Our target comes from a gammaproteobacterial toxin secretion ABC transporter with a family C39 peptidase. Here is its sequence: MLKVILQTEITECGLACIGMVASNYGYMSDLTMLRNQFKISSQGANLKQLMDIASKLELAGRALQLDMVDISKLQLPCILHWDLNYFVVLKSVGKKSITVLDPAVGEVKYTRAEFSKHFTGIALELTPTEKFEEKRLRVP

The site we are looking at spans strands, short helices and loops, with a mix of hydrophobic, polar and charged side chains. We bring to it a 65-residue minibinder: MSERRADELAERALDMFIRVNGVRRAGGRSLKRLVRRLTRLFLNEDDEYEDADSAYEFFERLLRF

Co-folded model of the target and the binder:
Amino acid sequence: MLKVILQTEITECGLACIGMVASNYGYMSDLTMLRNQFKISSQGANLKQLMDIASKLELAGRALQLDMVDISKLQLPCILHWDLNYFVVLKSVGKKSITVLDPAVGEVKYTRAEFSKHFTGIALELTPTEKFEEKRLRVP
Amino acid sequence: MSERRADELAERALDMFIRVNGVRRAGGRSLKRLVRRLTRLFLNEDDEYEDADSAYEFFERLLRF
């Protein structure tokens, strides 16, 4: 079940996003567990480093540049580059609104116009590999 | 630096970012917003961002989260 994971430091927004996407596929963690497992520098992690972290959780990453007309084609949930130096999770794309999970505040809904002002056009799709089921913490 | 120069550096820094991170390019009104934000940052910095490598290092540091 896709869970909201809030950051405690702005440099942890990407790590929180990875945790939220992983929770959708049954890998349940919190920011403390992720921080201990993956050492993020005091300056944070770039997109390449986030893809490497996801890969270690058996989530294959695919970085894309796309227009707003293609946003509904993304594999959900996925990570979006936001504004200049931030990441959020794209939860759903509806007809009238787009729902994101923001590591700073939680779930937020945007109109397409408002979303377009923040979404830079770069997305990171994360999908489980063949080994992901072996990585899961628990089967209910 | 001039606005044209700042815009040129922002475009080159973003192109380097896309290349380094393996981003597949499909087009992008949204990337134009990112270029504009970088251009504004370069215009407001009163320093030595005179080539793409220096501008990219600054930009890449901003993308660390």
């Amino acid at each position: 079940m896709l869970k909201v994971i809030l950051q405690t430091e702005i440099t942890e927004c990407g790590l929180a996003c990875i945790g939220m996407v992983a929770s959708n596929y049954g890998y349940m963690s919190d920011l403390t567990m992720l921080r201990n497992q993956f050492k993020i520098s005091s300056q944070g992690a770039n997109l390449k480093q986030l893809m490497d972290i996801a890969s270690k959780l058996e989530l294959a990453g695919r970085a894309l540049q796309l227009d707003m007309v293609d946003i509904s084609k993304l594999q959900l949930p996925c990570i979006l580059h936001w504004d200049l130096n931030y990441f959020v999770v794209l939860k759903s794309v509806g007809k009238k609104s787009i729902t994101v999970l923001d590591p700073a505040v939680g779930e937020v809904k945007y109109t397409r116009a408002e979303f377009s002002k923040h979404f830079t056009g770069i997305a990171l799709e994360l999908t489980p590999t063949e080994k992901f089921e072996e990585k899961r913490l628990r089967v209910p | 630096m001039s606005e044209r120069r700042a815009d040129e550096l922002a475009e080159r820094a973003l192109d380097m970012f896309i290349r380094v991170n393996g981003v597949r390019r499909a087009g992008g009104r949204s990337l134009k917003r990112l270029v504009r934000r970088l251009t504004r940052l370069f215009l407001n910095e009163d320093d030595e961002y005179e080539d793409a490598d220096s501008a990219y290092e600054f930009f890449e540091r901003l993308l660390r989260f």

Every structure and binding change you will meet is computed, and none is measured in the lab. Each candidate mutates the best design so far, the incumbent.

We begin with R24E+R29E+R37W. The starting binder cannot be placed reliably on the target, so these arginines have no contacts we can trust. It would seem that the mutations leave predicted affinity higher, and we keep them. The binder's loop residue E24 forms a salt bridge with target R62, rests on L64, and pairs its backbone with those of A63 and Q65. In helix 2, the E29 backbone hydrogen-bonds to target D67, while W37 lies against target D83, L84 and T120. Better charge matching and a broad aromatic surface may both contribute.

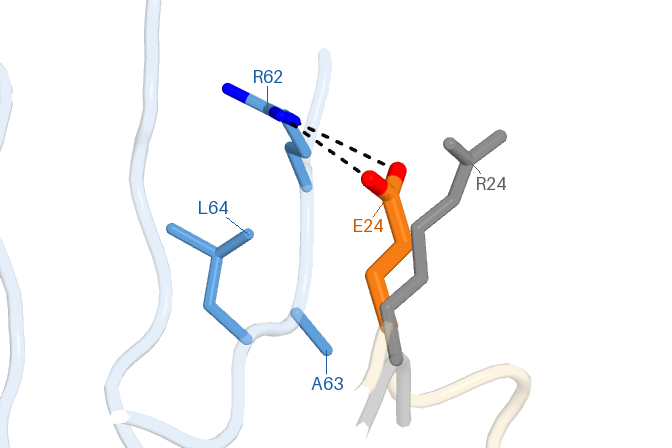
R24E beside target R62, A63 and L64, with the old side chain gray, the new one orange and the target's residues blue. Each close-up shows one of several predicted models, with close polar atoms joined by dashes; the text goes by what most predictions agree on, which may be fewer bonds.

Now take F17I+L34R+F59M. In helix 1, F17 rests on target L47 and I122; in helix 2, L34 grazes target L84, T120 and I122; in helix 3, F59 has no lasting contact. In this binder, the mutations sharply reduce predicted binding, and the incumbent stays. No reliable placement survives, perhaps because a ring is lost and a charge arrives beside hydrophobic residues.

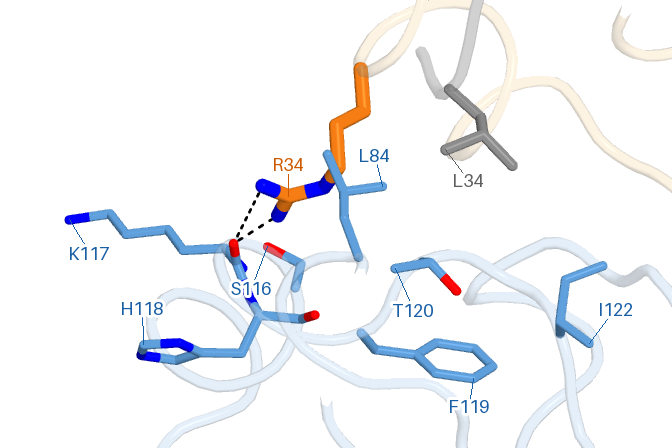
L34R near target L84, T120 and I122.

In V23F+L41N+L62M, the binder's loop residue V23 starts against target A63, L64 and Q65. Its L41 and L62 both brush target L84, the latter also N85. The change badly hurts modelled binding and is dropped. The binder's position becomes uncertain; possibly phenylalanine crowds the paired backbones.

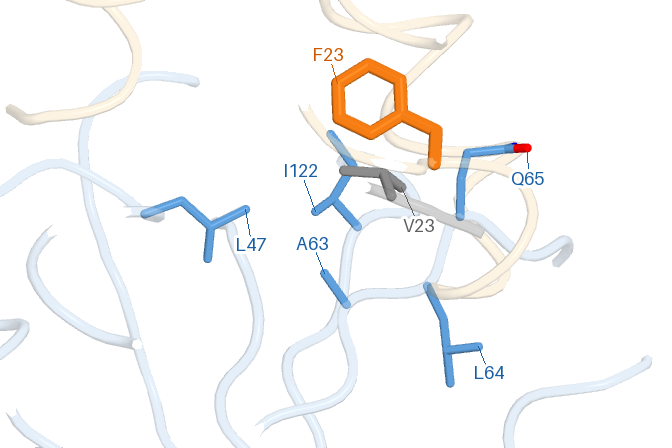
V23F laid onto the earlier pose, near target A63, L64 and Q65.

L63P+R64Q takes us to the binder's tail, where L63 leans on target H81 and L84, and R64 skims target Q43 through N46 and Q49. Following these mutations, the complex is predicted to be more stable, so both carry forward. P63 makes only light contact, but Q64 hydrogen-bonds to the backbones of target I10 and N85 and nestles against T11, G44 and F87. Binder F65 also gains a backbone hydrogen bond with target L47, though it leaves I10. Proline's stiffness and glutamine's amide may together reseat the tail.

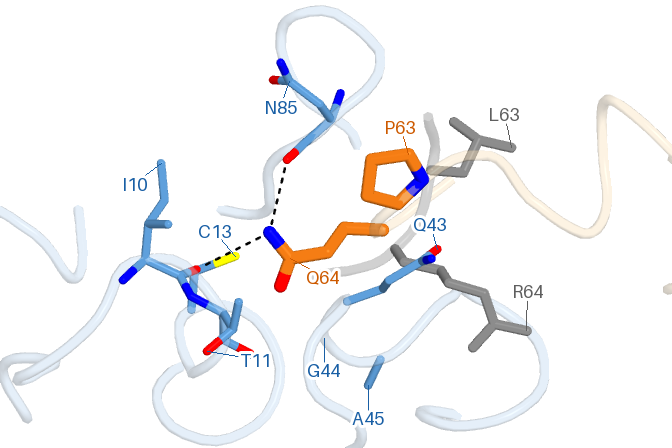
L63P+R64Q among target I10, T11, Q43, G44 and N85.

Consider F17W+F42V+Q64R+F65V. F17 contacts target L47 and I122, F42 has no steady partner there, Q64 makes the bonds we just saw, and F65 lies on target H81 and L84. It would seem that this set leaves predicted affinity far lower, so we discard it. W17 keeps its partners, but R64 loses the hydrogen bonds, and V65 gives up its bond to target L47 and shifts toward I10 and Y86. The rearranged tail is a plausible cause.

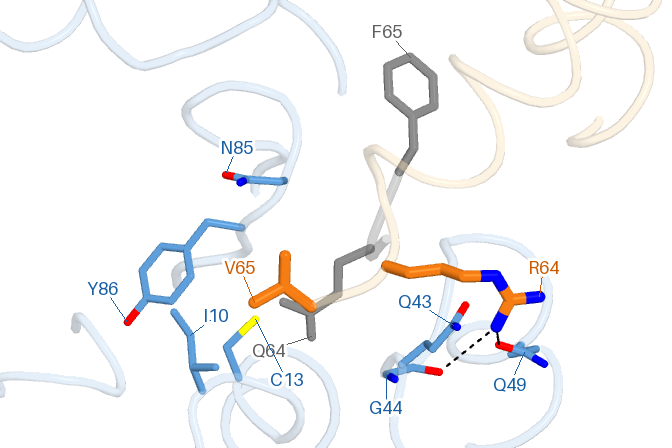
Q64R+F65V with target I10, C13, Q43, N85 and Y86.

Next is I18L+A26R. I18, in helix 1, makes no consistent contact, and A26 pairs its loop backbone with target Q65. In this binder, the pair boosts computed binding and joins the incumbent. L18 brushes target I122, while R26 keeps the backbone bond and reaches target L64 and L66. The added packing may outweigh having a positive charge near target R62.

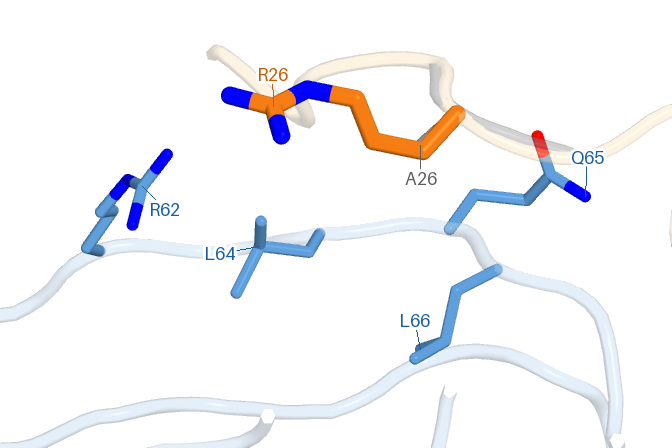
A26R alongside target R62, L64, Q65 and L66.

What about E24S+G27Y+S30Q+L34I? E24 holds the salt bridge, G27 bonds through its backbone to target Q65, S30 hydrogen-bonds to target Q65, L66 and D67, and L34 sits on target T120 and I122. The change severely hurts predicted binding, and the incumbent stands. No dependable complex emerges. Small residues may be needed at binder positions 27 and 30, although we cannot separate the four effects.

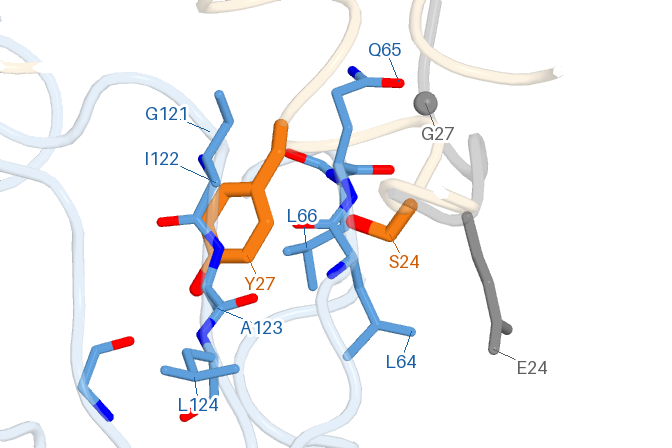
E24S+G27Y superimposed on the earlier pose, near target L64, Q65, L66 and I122.

With R26I+R33H+L38Q+Q64L, we alter R26 on target L64 and L66, R33 bonded to the backbones of target S116 and F119, L38 on target L84, and Q64 bonded to target I10 and N85. Following these mutations, the modelled complex is much less stable, and none is kept. With no trustworthy pose, we can only suspect losses such as the Q64 side-chain hydrogen bonds, which leucine cannot make.

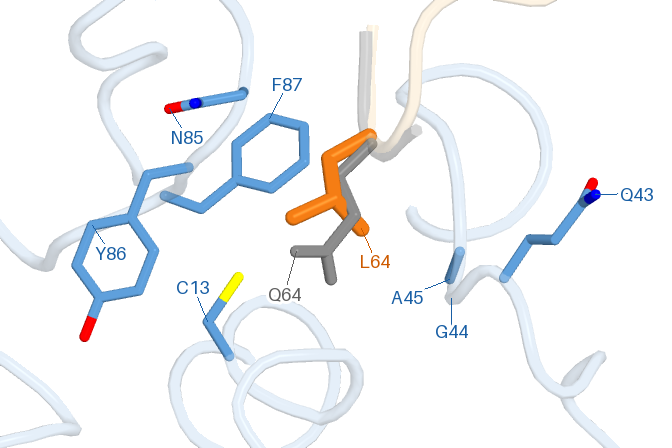
Q64L near target Q43, G44, N85 and F87.

G22A+E24F acts within the binder's loop, where G22 grazes target A63 and E24 pairs with target R62. It would seem that this leaves expected affinity far lower, so the incumbent holds. The binder has no clear placement. Perhaps the turn needs glycine's flexibility, or an aromatic ring suits position 24 poorly.

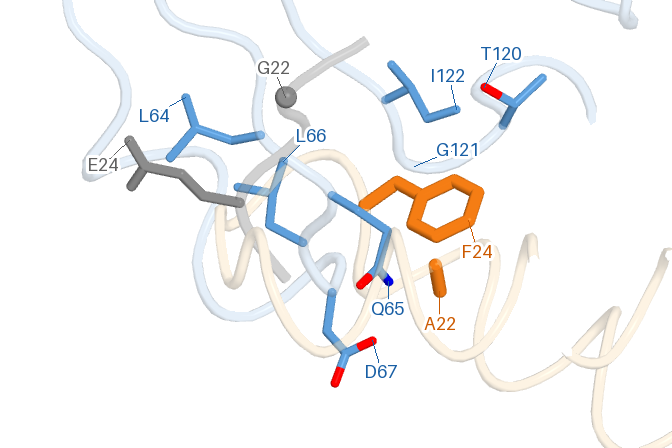
G22A+E24F laid onto the earlier pose, with target L64, Q65, L66 and D67.

We turn to F17W+L31F+R33Q. F17 touches target L47, L31 rests on target Q65, and R33 bonds to target S116 and F119. In this binder, the trio boosts predicted binding, and we adopt it. W17 spans target L47 and I122, while F31 only skims target Q65 and Q33 lets go. The larger ring may supply the gain, which suggests that W17's companions caused its earlier setback.

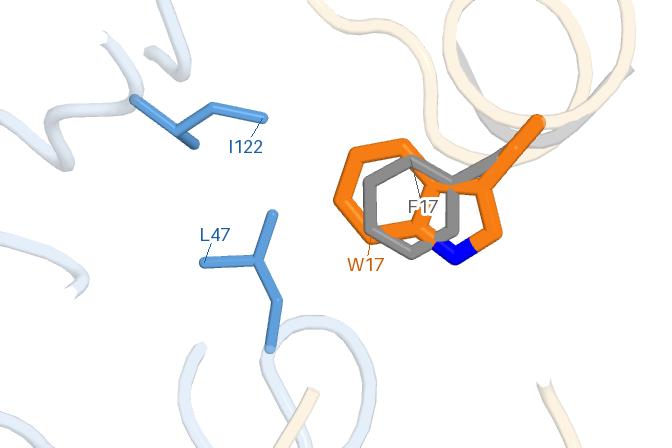
F17W against target L47 and I122.

E24Q+R26F removes two loop charges: E24, bridged to target R62, and R26, lying on target L64 and L66. The change is roughly neutral for computed binding, so we retain the incumbent. Both new residues touch target L64 and preserve the backbone pairing. The salt bridge appears dispensable, at least when the repulsion between binder R26 and target R62 goes too.

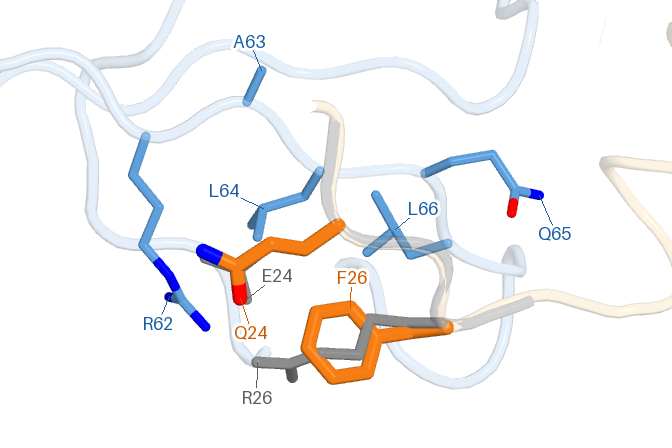
E24Q+R26F along target R62 through L66.

In V20A+F59I, neither original residue, in helices 1 and 3, steadily touches the target. Following these mutations, the complex is predicted to be more stable, and we have a new incumbent. The replacements make no steady contact either. Elsewhere, binder W37 gains target K117 and H118, and binder Q64 loses target F87, so the effect is presumably indirect.

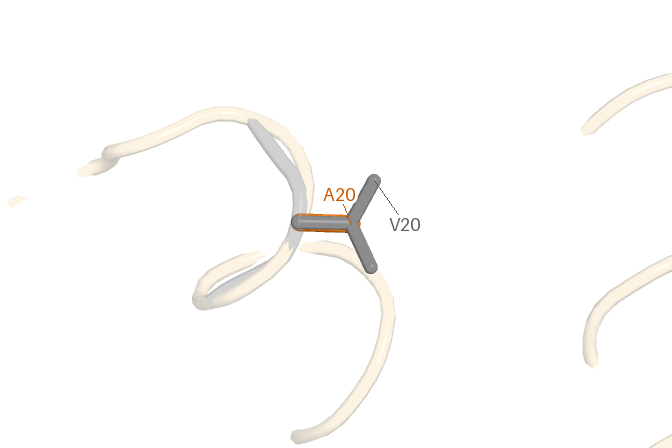
V20A, with no target residue close enough to draw.

Now try R26K+L41E+Q64R. R26 rests on target L66, L41 brushes target L84, and Q64 bonds to target I10 and N85. It would seem that these mutations leave predicted affinity about where it was, and they are not kept. K26 preserves the backbone pairing, E41 lies against target L84, and R64 bonds to the backbones of target Q43 and N85. So arginine can apparently serve here, with binder P63 and F65 in place.

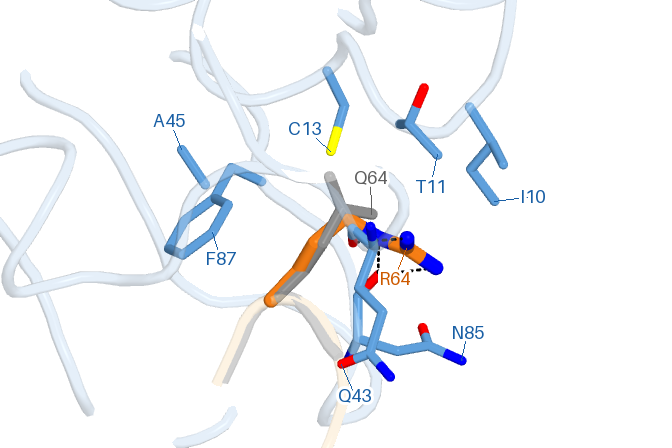
Q64R among target I10, Q43, N85 and F87.

E3R+R36S changes two helical residues without lasting target contacts. In this binder, the pair does not appreciably alter modelled binding, and the incumbent remains. The new residues also find no partner, which probably explains the indifference.

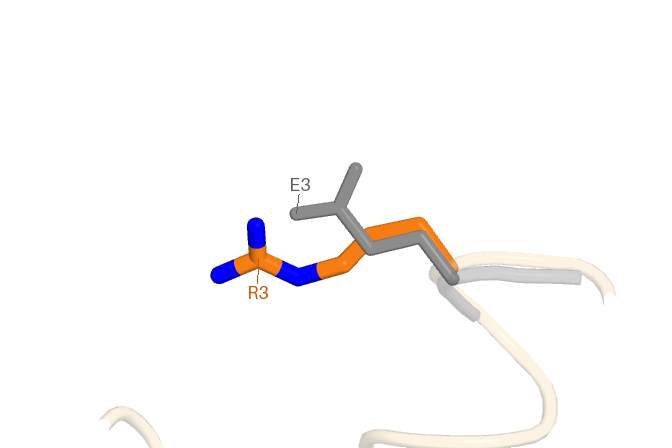
E3R, with no target residue near enough to show.

In A10M+G28E+Y49L+Y56L, only G28, at the start of helix 2, has a contact: a backbone hydrogen bond to target D67. The change helps predicted binding, and all four carry forward. E28 merely grazes target D67, while binder R26 gains packing on target L64 and a further hydrogen bond to Q65. The loop may settle better, but contacts at the mutated positions do not explain the gain.

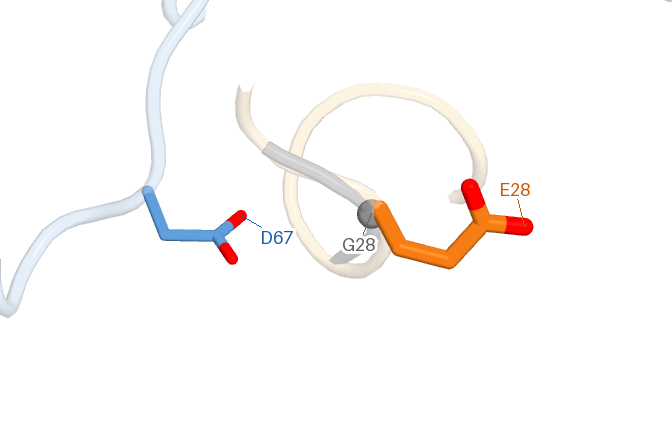
G28E beside target D67.

Consider E24G+W37F+L38E. E24 engages target R62 through Q65, W37 covers target L84 and K117 through T120, and L38 skims target L84. Following these mutations, the computed complex is far less stable, and we set them aside. No convincing pose remains. A floppier loop, a smaller ring and a charge beside a leucine could each be responsible.

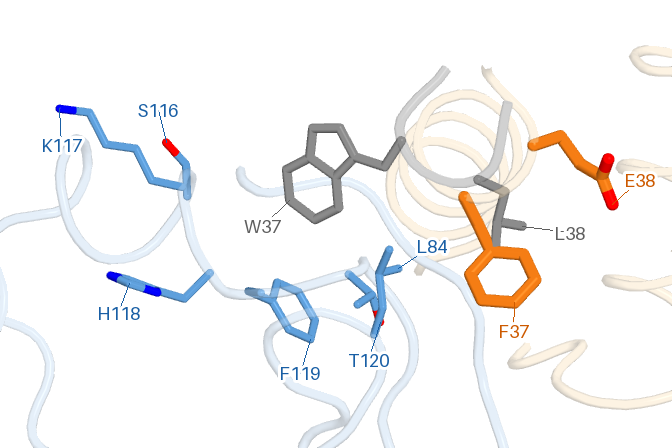
W37F+L38E overlaid on the earlier pose, near target L84 and S116 through T120.

Then comes L18M+F31W+L34R+L41D. L18 and F31 rest on target Q65, L34 on target T120 and I122, and L41 on target L84. It would seem that the set leaves predicted affinity much lower, so the incumbent stays. M18 keeps its contact, W31 loosens, D41 disengages, and R34 presses against target L84, T120 and I122, while binder W17 loses target I122. Both candidates containing L34R fare badly, suggesting that this patch disfavors a charge, though neither isolates it.

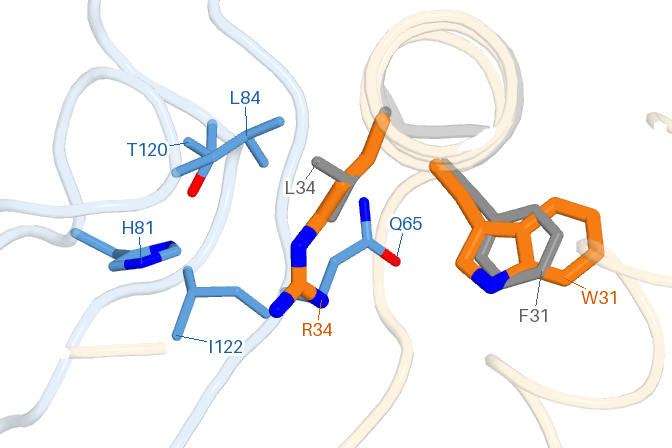
F31W+L34R with target Q65, L84, T120 and I122.

Our best design overall is therefore the one completed by A10M+G28E+Y49L+Y56L, also carrying F17W+I18L+V20A+R24E+A26R+R29E+L31F+R33Q+R37W+F59I+L63P+R64Q. It has a confidently modelled interface and is predicted to bind far better than the start: MSERRADELMERALDMWLRANGVERRGEESFKQLVRWLTRLFLNEDDELEDADSALEFIERLPQF

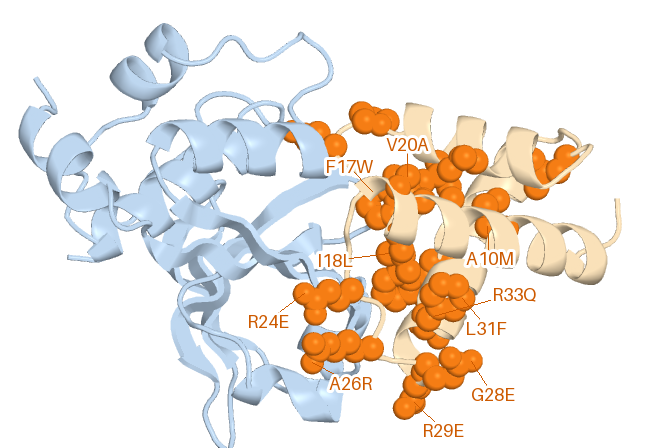
The whole final complex, with the target pale blue, the binder pale orange and side chains that differ from the start as orange spheres.

So what does this target want? The predictions favor a binder loop whose backbone, at positions 24, 26 and 27, pairs with the target strand at A63 and Q65. They favor glutamate or glutamine at 24, a sizeable side chain at 26, and compact residues nearby: V23, G27 and a hydrogen-bonding S30 facing target D67.

They also favor hydrophobic cover, with binder W17 on target L47 and I122, binder L34 on target T120 and I122, and binder W37 between target L84 and T120. In the tail, they favor P63, a hydrogen-bond donor such as glutamine at 64, and F65 against target H81 and L84.

They disfavor bulky rings at binder positions 23, 24 and 27, arginine at 34, polar replacements at 38, short polar residues at 41, and smaller side chains at 17, 37 and 65. Every mutation came with others, so treat each of these preferences as an inference.